User: The target is a metallo-beta-lactamase domain-containing protein from a Verrucomicrobiota bacterium.

Target sequence: MQVAHAIGRLLVIRIEGAAEGEFALYHPDDAGTLIVGDALINFDPHGFTLLPRKYCTNQKQMIQSLRRLLDLDFARIFFAHGNPIMIRAREQLESLLDS

Starting minibinder: EEELLEELIEFGLENGMSESSFKALAIAVAIHVASSNGEAISEISKALVRKYYKELLEMEKEYEKR

Predicted complex (target, then binder):
């Protein structure tokens, strides 16, 4: 089920399988930016990681939801909590999901 | 700008958005405003993000008074 919803230039995307009520947003300008809630985390010292399995309602489903984000072009990811990724963000997400 | 915020908060409340996802909304609004003004997204200030997050929290309170 596609769970993307357009509001103006933003796409609002539900991240199924994460914690309750987790969404990401996408803004297409300037090579694209993804903005995520807690499904993806980038805190020191652990770095760029998935929401730990114990907090997921269904981690496999969350990973599938996150893989669909790779259909978008984005150079950056901003996080609700953590340091943004400012370069080659799509490739870094793809690498995380393939590990 | 205010119209976008209102649509986003209504969507978020109707769809059970988490607190972390509401923070993501505030960031997304800041990015949208910077893009609309021709500003570099890499230079989004923390102050601007806090401004929109505060506005979203105020709108949430107004919505719940009903």
């Amino acid at each position: 089920m596609q769970v993307a919803h357009a509001i103006g230039r933003l796409l609002v995307i539900r991240i199924e399988g994460a914690a309750e009520g987790e969404f990401a947003l996408y803004h297409p300008d300037d090579a694209g930016t993804l903005i995520v809630g807690d499904a993806l985390i980038n805190f020191d010292p652990h770095g760029f990681t998935l929401l730990p399995r114990k907090y997921c309602t269904n981690q496999k489903q969350m990973i599938q939801s996150l893989r669909r984000l790779l259909d978008l072009d984005f150079a950056r990811i901003f996080f609700a909590h953590g340091n943004p990724i400012m370069i080659r963000a799509r490739e870094q997400l793809e690498s995380l999901l393939d590990s | 700008e205010e119209e976008l915020l209102e649509e986003l908060i209504e969507f978020g409340l109707e769809n059970g958005m988490s607190e972390s996802s509401f923070k993501a909304l505030a960031i997304a609004v800041a990015i949208h405003v910077a893009s609309s003004n021709g500003e570099a997204i890499s230079e989004i200030s923390k102050a601007l993000v806090r401004k929109y997050y505060k506005e979203l929290l105020e709108m949430e309170k107004e919505y719940e008074k009903r």

Advisor: All structures and binding effects here are computed predictions, not experimental results.

User: What do F11Y and S42N do to the starting binder?

Advisor: They are predicted to be harmless but bring no gain, so the starting design remains the reference. In the binder's first helix, F11 rests on target H5, I7, V12 and F23, and tyrosine keeps all but F23. Binder loop position 42 only grazes target M86 with either side chain.

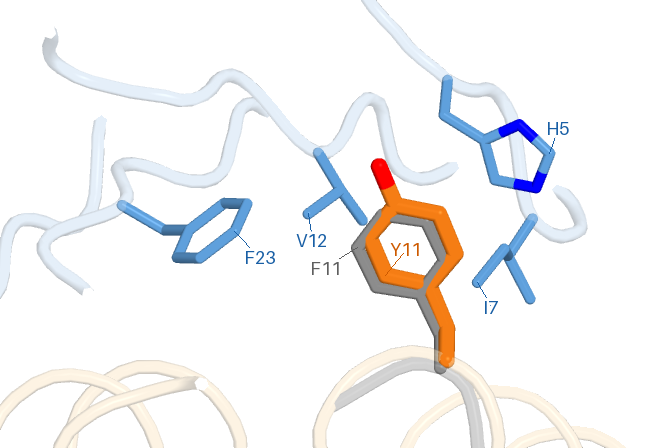
F11Y beside target H5, I7, V12 and F23, with the old side chain gray, the new one orange and target residues blue. Here and below, any dashes link polar atoms that lie close in one sampled model; the text follows the consensus of the predictions, so the two can differ.

User: What about A24R?

Advisor: It is predicted to destabilize the complex severely and is dropped. A24, in the binder's second helix, sits against target I35 and V36. Arginine adds a salt bridge to target E22 and a hydrogen bond to the F23 backbone, but binder L4, L8 and F11 all lose packing. The long side chain probably pushes the binder out of position.

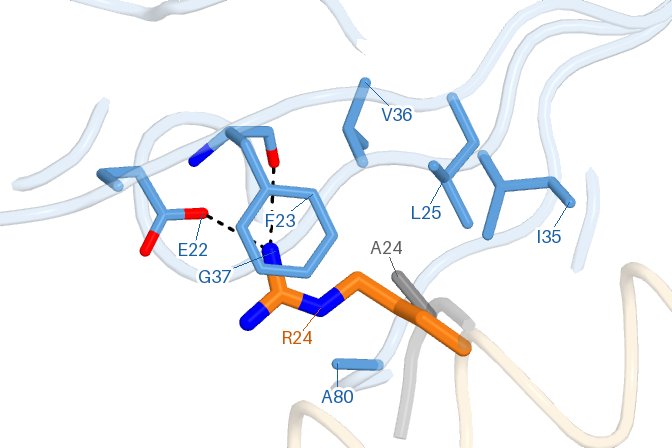
A24R with target E22, F23, I35 and V36.

User: And S42G?

Advisor: The ranking hardly moves, and the reference stands. Glycine gives up the faint touch on target M86, while binder I31 and I41 slip off target T33 and D30, respectively. These contacts seem to contribute little.

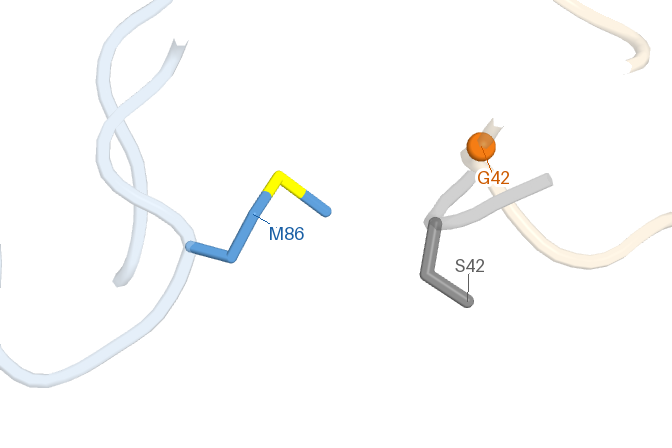
S42G near target M86.

User: How do A24L and I27V fare together?

Advisor: The pair ranks worse and is not kept. Leucine extends position 24's reach to target A80, and valine keeps I27's contacts with target I35 and F78. However, binder F11 leaves target I7, and binder N15 loses its backbone hydrogen bond to target R14. Bulk at 24 may again be responsible, though I27V could contribute.

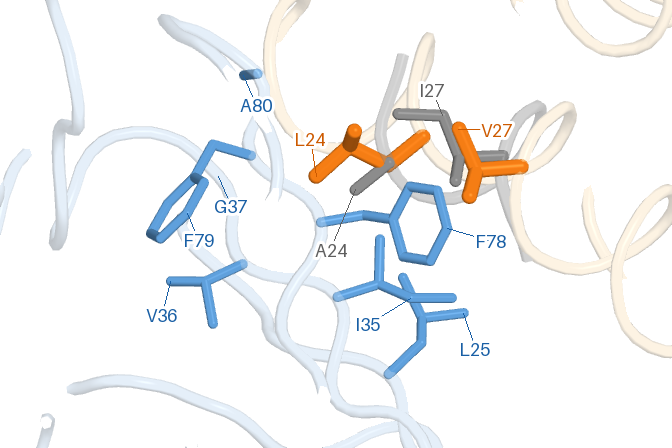
A24L and I27V with target I35, V36, F78 and A80.

User: What happens with E7I, G16R and A24E?

Advisor: This round is predicted to be harmful, so the reference stays. Binder position 7 still lies on target I7, and the loop arginine finds no steady partner. Glutamate at 24 hydrogen-bonds to the target's G37 backbone but brings its negative charge near target E22. Repulsion is a plausible cause, although the substitutions cannot be separated.

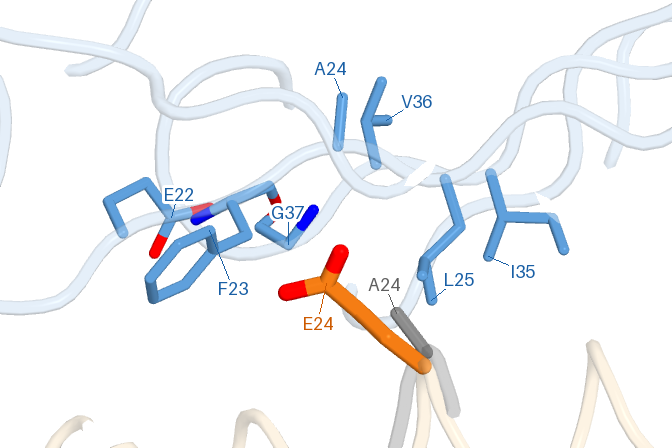
A24E with target E22, L25, I35, V36 and G37.

User: What does S35I do?

Advisor: It is predicted to stabilize the complex, and this design becomes the reference. S35, in the binder's second helix, hydrogen-bonds to target D29. Isoleucine gives up that bond and packs against target H27, D29 and D30. Even polar residues offer carbon surfaces, and covering them appears to be worth more than a hydrogen bond that water can replace.

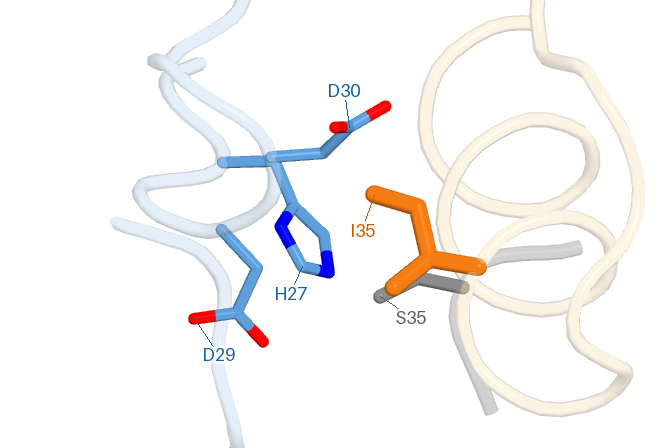
S35I with target H27, D29 and D30.

User: And K23F with I35F?

Advisor: They rank worse and are discarded. Binder K23 hydrogen-bonds to the backbone of target A80, whereas phenylalanine can only lean on that residue. The ring at 35 reaches the same target residues as isoleucine, while binder H32 and I41 each lose a contact. Either the missing bond or the larger ring could explain the decline.

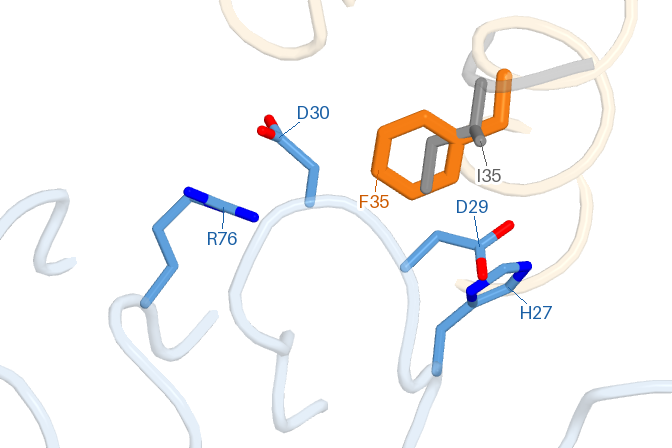
I35F with target H27, D29, D30 and R76.

User: Does E43S matter?

Advisor: It is predicted to be harmless, with no benefit, and the reference is unchanged. Neither side chain at this binder loop position holds a steady target contact.

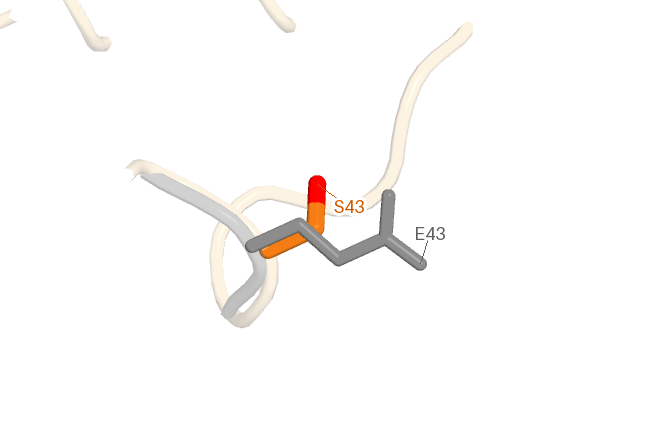
E43S, with no target residue close enough to draw.

User: What about A28M?

Advisor: It ranks level with the reference and is not adopted. A28, in the binder's second helix, faces target L10, L25 and I35. Methionine also reaches target Y26 and H27, but binder H32 loses target R9 and binder I35 loses target D30. The flexible side chain apparently fits, with gains and losses cancelling.

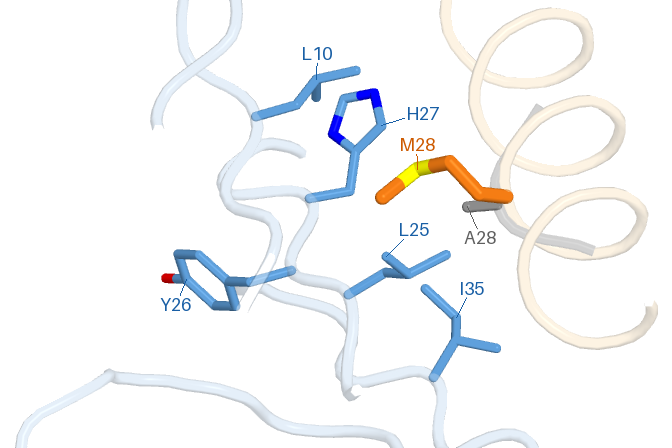
A28M with target L10, L25, Y26, H27 and I35.

User: How about M17F, S18A and A24E?

Advisor: The combination is predicted to destabilize the complex and is set aside. In the binder's loop, M17 packs against target F23, which phenylalanine merely brushes. Alanine loses S18's hydrogen bonds to target G21 and E22, and glutamate at 24 again approaches target E22. Any of these could be costly.

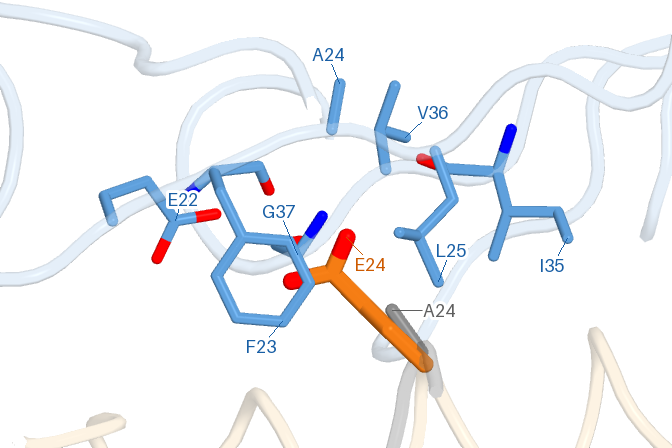
A24E with target E22, F23, I35, V36 and G37.

User: What comes of F11T, S20Y and I41E?

Advisor: The design ranks far worse, so none is kept. Threonine retains only target H5 from F11's patch. Tyrosine reaches target H81 but loses S20's hydrogen bonds to target E22 and D38. Glutamate at loop position 41 forms a salt bridge with target R76, yet leaves F78 and sits near the like-charged D30. The new polar contacts apparently cannot offset the combined losses.

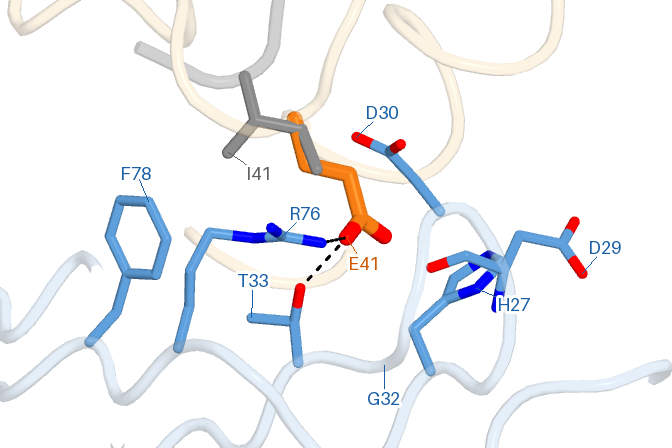
I41E with target D30, T33, R76 and F78.

User: And S18N, H32T and I44V?

Advisor: Together they are predicted to be helpful, and all carry into a new reference. Asparagine keeps serine's hydrogen bonds to target G21 and E22 and adds one to the E20 backbone. Threonine at 32 still touches target H27, without histidine's hydrogen bond or its contact with target R9. Position 44 has no steady contact either way. An amide suits exposed backbone, making N18 a plausible contributor, but its effect is not isolated.

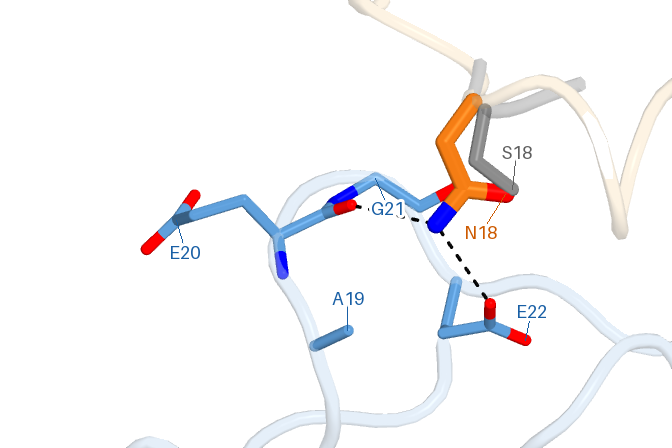
S18N with target A19, E20, G21 and E22.

User: What does E7R do?

Advisor: The ranking is essentially unchanged, as is the reference. Both side chains rest on target I7, probably through their carbon stems, so charge seems unimportant at this binder position.

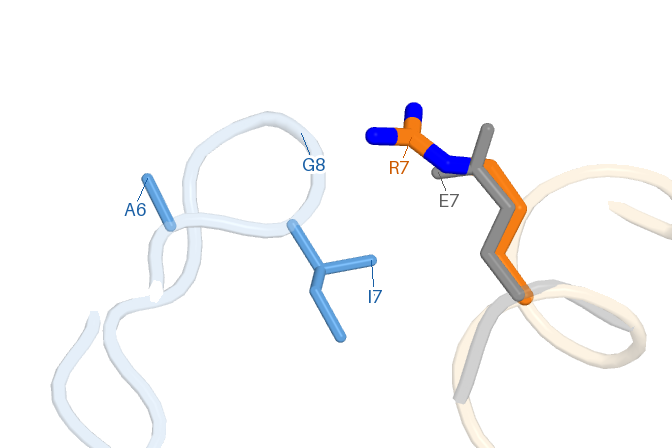
E7R with target A6, I7 and G8.

User: What about L4M with G12A?

Advisor: This pair ranks better and becomes the reference. The contacts do not explain why: methionine only skims target I7 and L10, where leucine packs, and position 12 has no steady target contact. Alanine favors a helix more than glycine does and may steady the binder's first helix, but neither substitution appears alone.

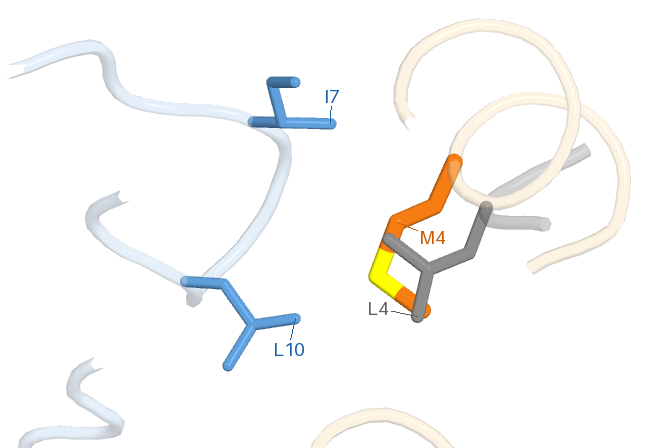
L4M with target I7 and L10.

User: How do S21L and I41Y fare?

Advisor: They are predicted to be very harmful and are dropped. Leucine stays on target F23 but cannot make S21's hydrogen bonds to that residue's backbone and to target E22. Tyrosine hydrogen-bonds to target D30 and R76 while leaving F78. Binder L8, F11 and N15 also lose contacts, suggesting that the disturbance spreads to the first helix.

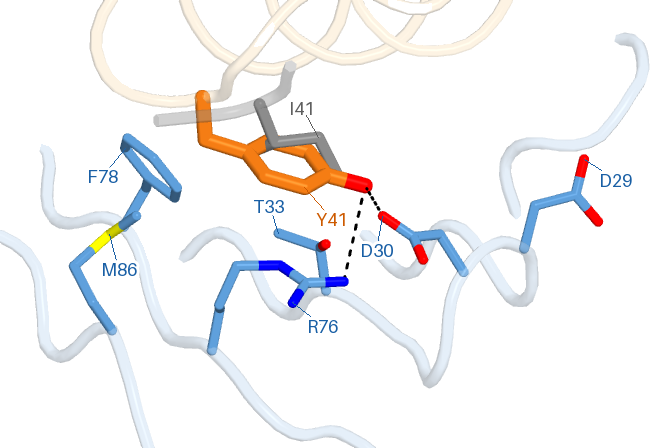
I41Y with target D30, R76, F78 and M86.

User: And L25A with I35D?

Advisor: They rank worse, leaving the reference in place. Alanine at binder position 25 packs against the target's own L25, which the leucine only grazes. Aspartate at 35 keeps target H27 but puts a negative charge beside target D29, a likely penalty. Shrinking the leucine might also weaken the binder's fold.

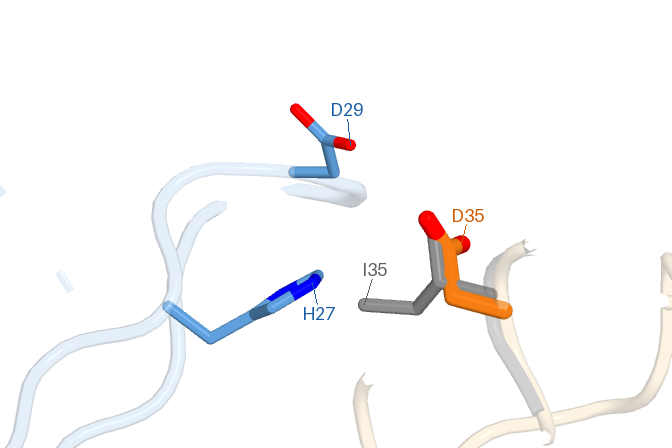
I35D with target H27 and D29.

User: What does N18P do?

Advisor: It is predicted to destabilize the complex and is not kept. Proline still touches target G21 and E22, but all of N18's hydrogen bonds vanish, and binder L8, F11 and N15 lose contacts too. With no backbone NH or polar side chain, proline seems poorly suited to pairing with this target loop.

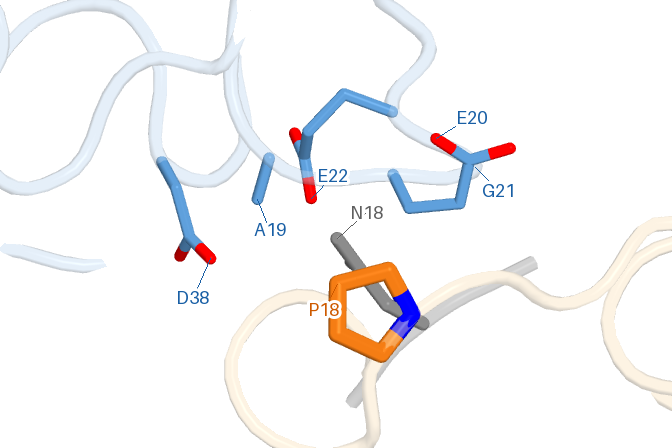
N18P with target E20, G21 and E22.

User: What about L25N and I35F?

Advisor: The result ranks much worse, and the reference holds. Asparagine, like leucine, hardly meets target L25, and phenylalanine adds target D30 to position 35's contacts. Meanwhile, binder L8 leaves target L10, binder F11 leaves target I7, and binder N15 loses its bond to target R14. The local contacts explain little, though a polar residue at 25 might unsettle the binder's helix packing.

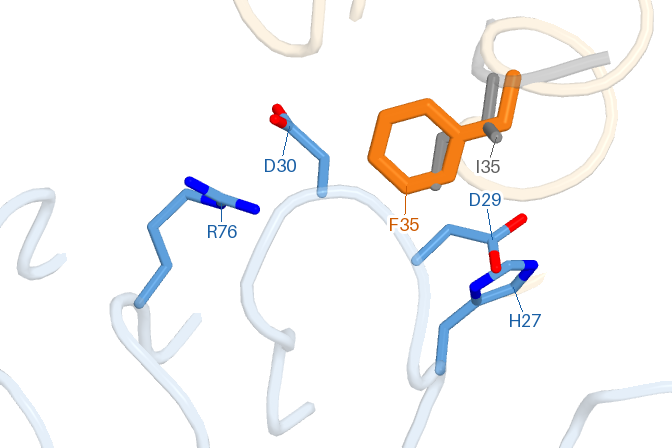
I35F with target H27, D29, D30 and R76.

User: Which design is best overall?

Advisor: The reference carrying L4M, G12A, S18N, H32T, S35I and I44V ranks far better than the start, and its interface is predicted with confidence.

Final sequence: EEEMLEELIEFALENGMNESSFKALAIAVAITVAISNGEAISEVSKALVRKYYKELLEMEKEYEKR

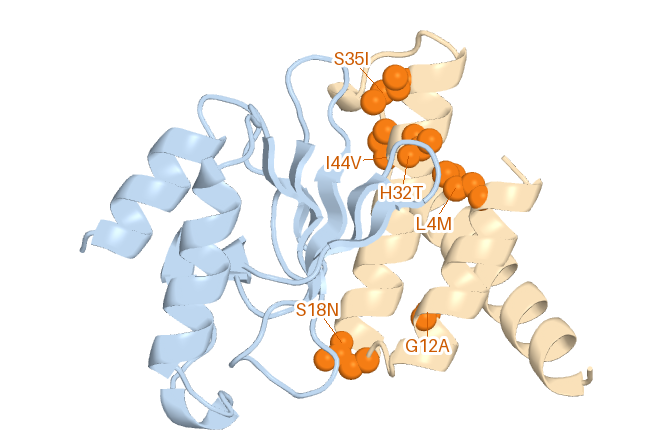
The final complex, with the target pale blue, the binder pale orange and side chains that differ from the start as orange spheres.

User: What does this target want from a binder?

Advisor: The predictions favor nonpolar packing across the target's strands. Binder L8 and an aromatic residue at 11 cover the patch around target I7, L10 and V12. Binder A24, I27, A28, I31 and I41 cover the area around target I35 and F78. Position 24 appears to need a small side chain, whereas 28 tolerates methionine. Isoleucine at 35, against target H27 and D29, gives the only gain traced to a single substitution.

Near target E20 to F23, the predictions favor small hydrogen-bonding residues such as binder N18, S20 and S21. Binder positions 7, 42 and 43 appear tolerant.

Arginine at 24 and proline at 18 are each predicted to be harmful alone. On weaker evidence from combined substitutions, the predictions also disfavor acids beside target E22, D29 or D30, phenylalanine at binder position 35, and replacing binder S21, L25 or I41. A new salt bridge or hydrogen bond seems a poor trade when it displaces the surrounding packing.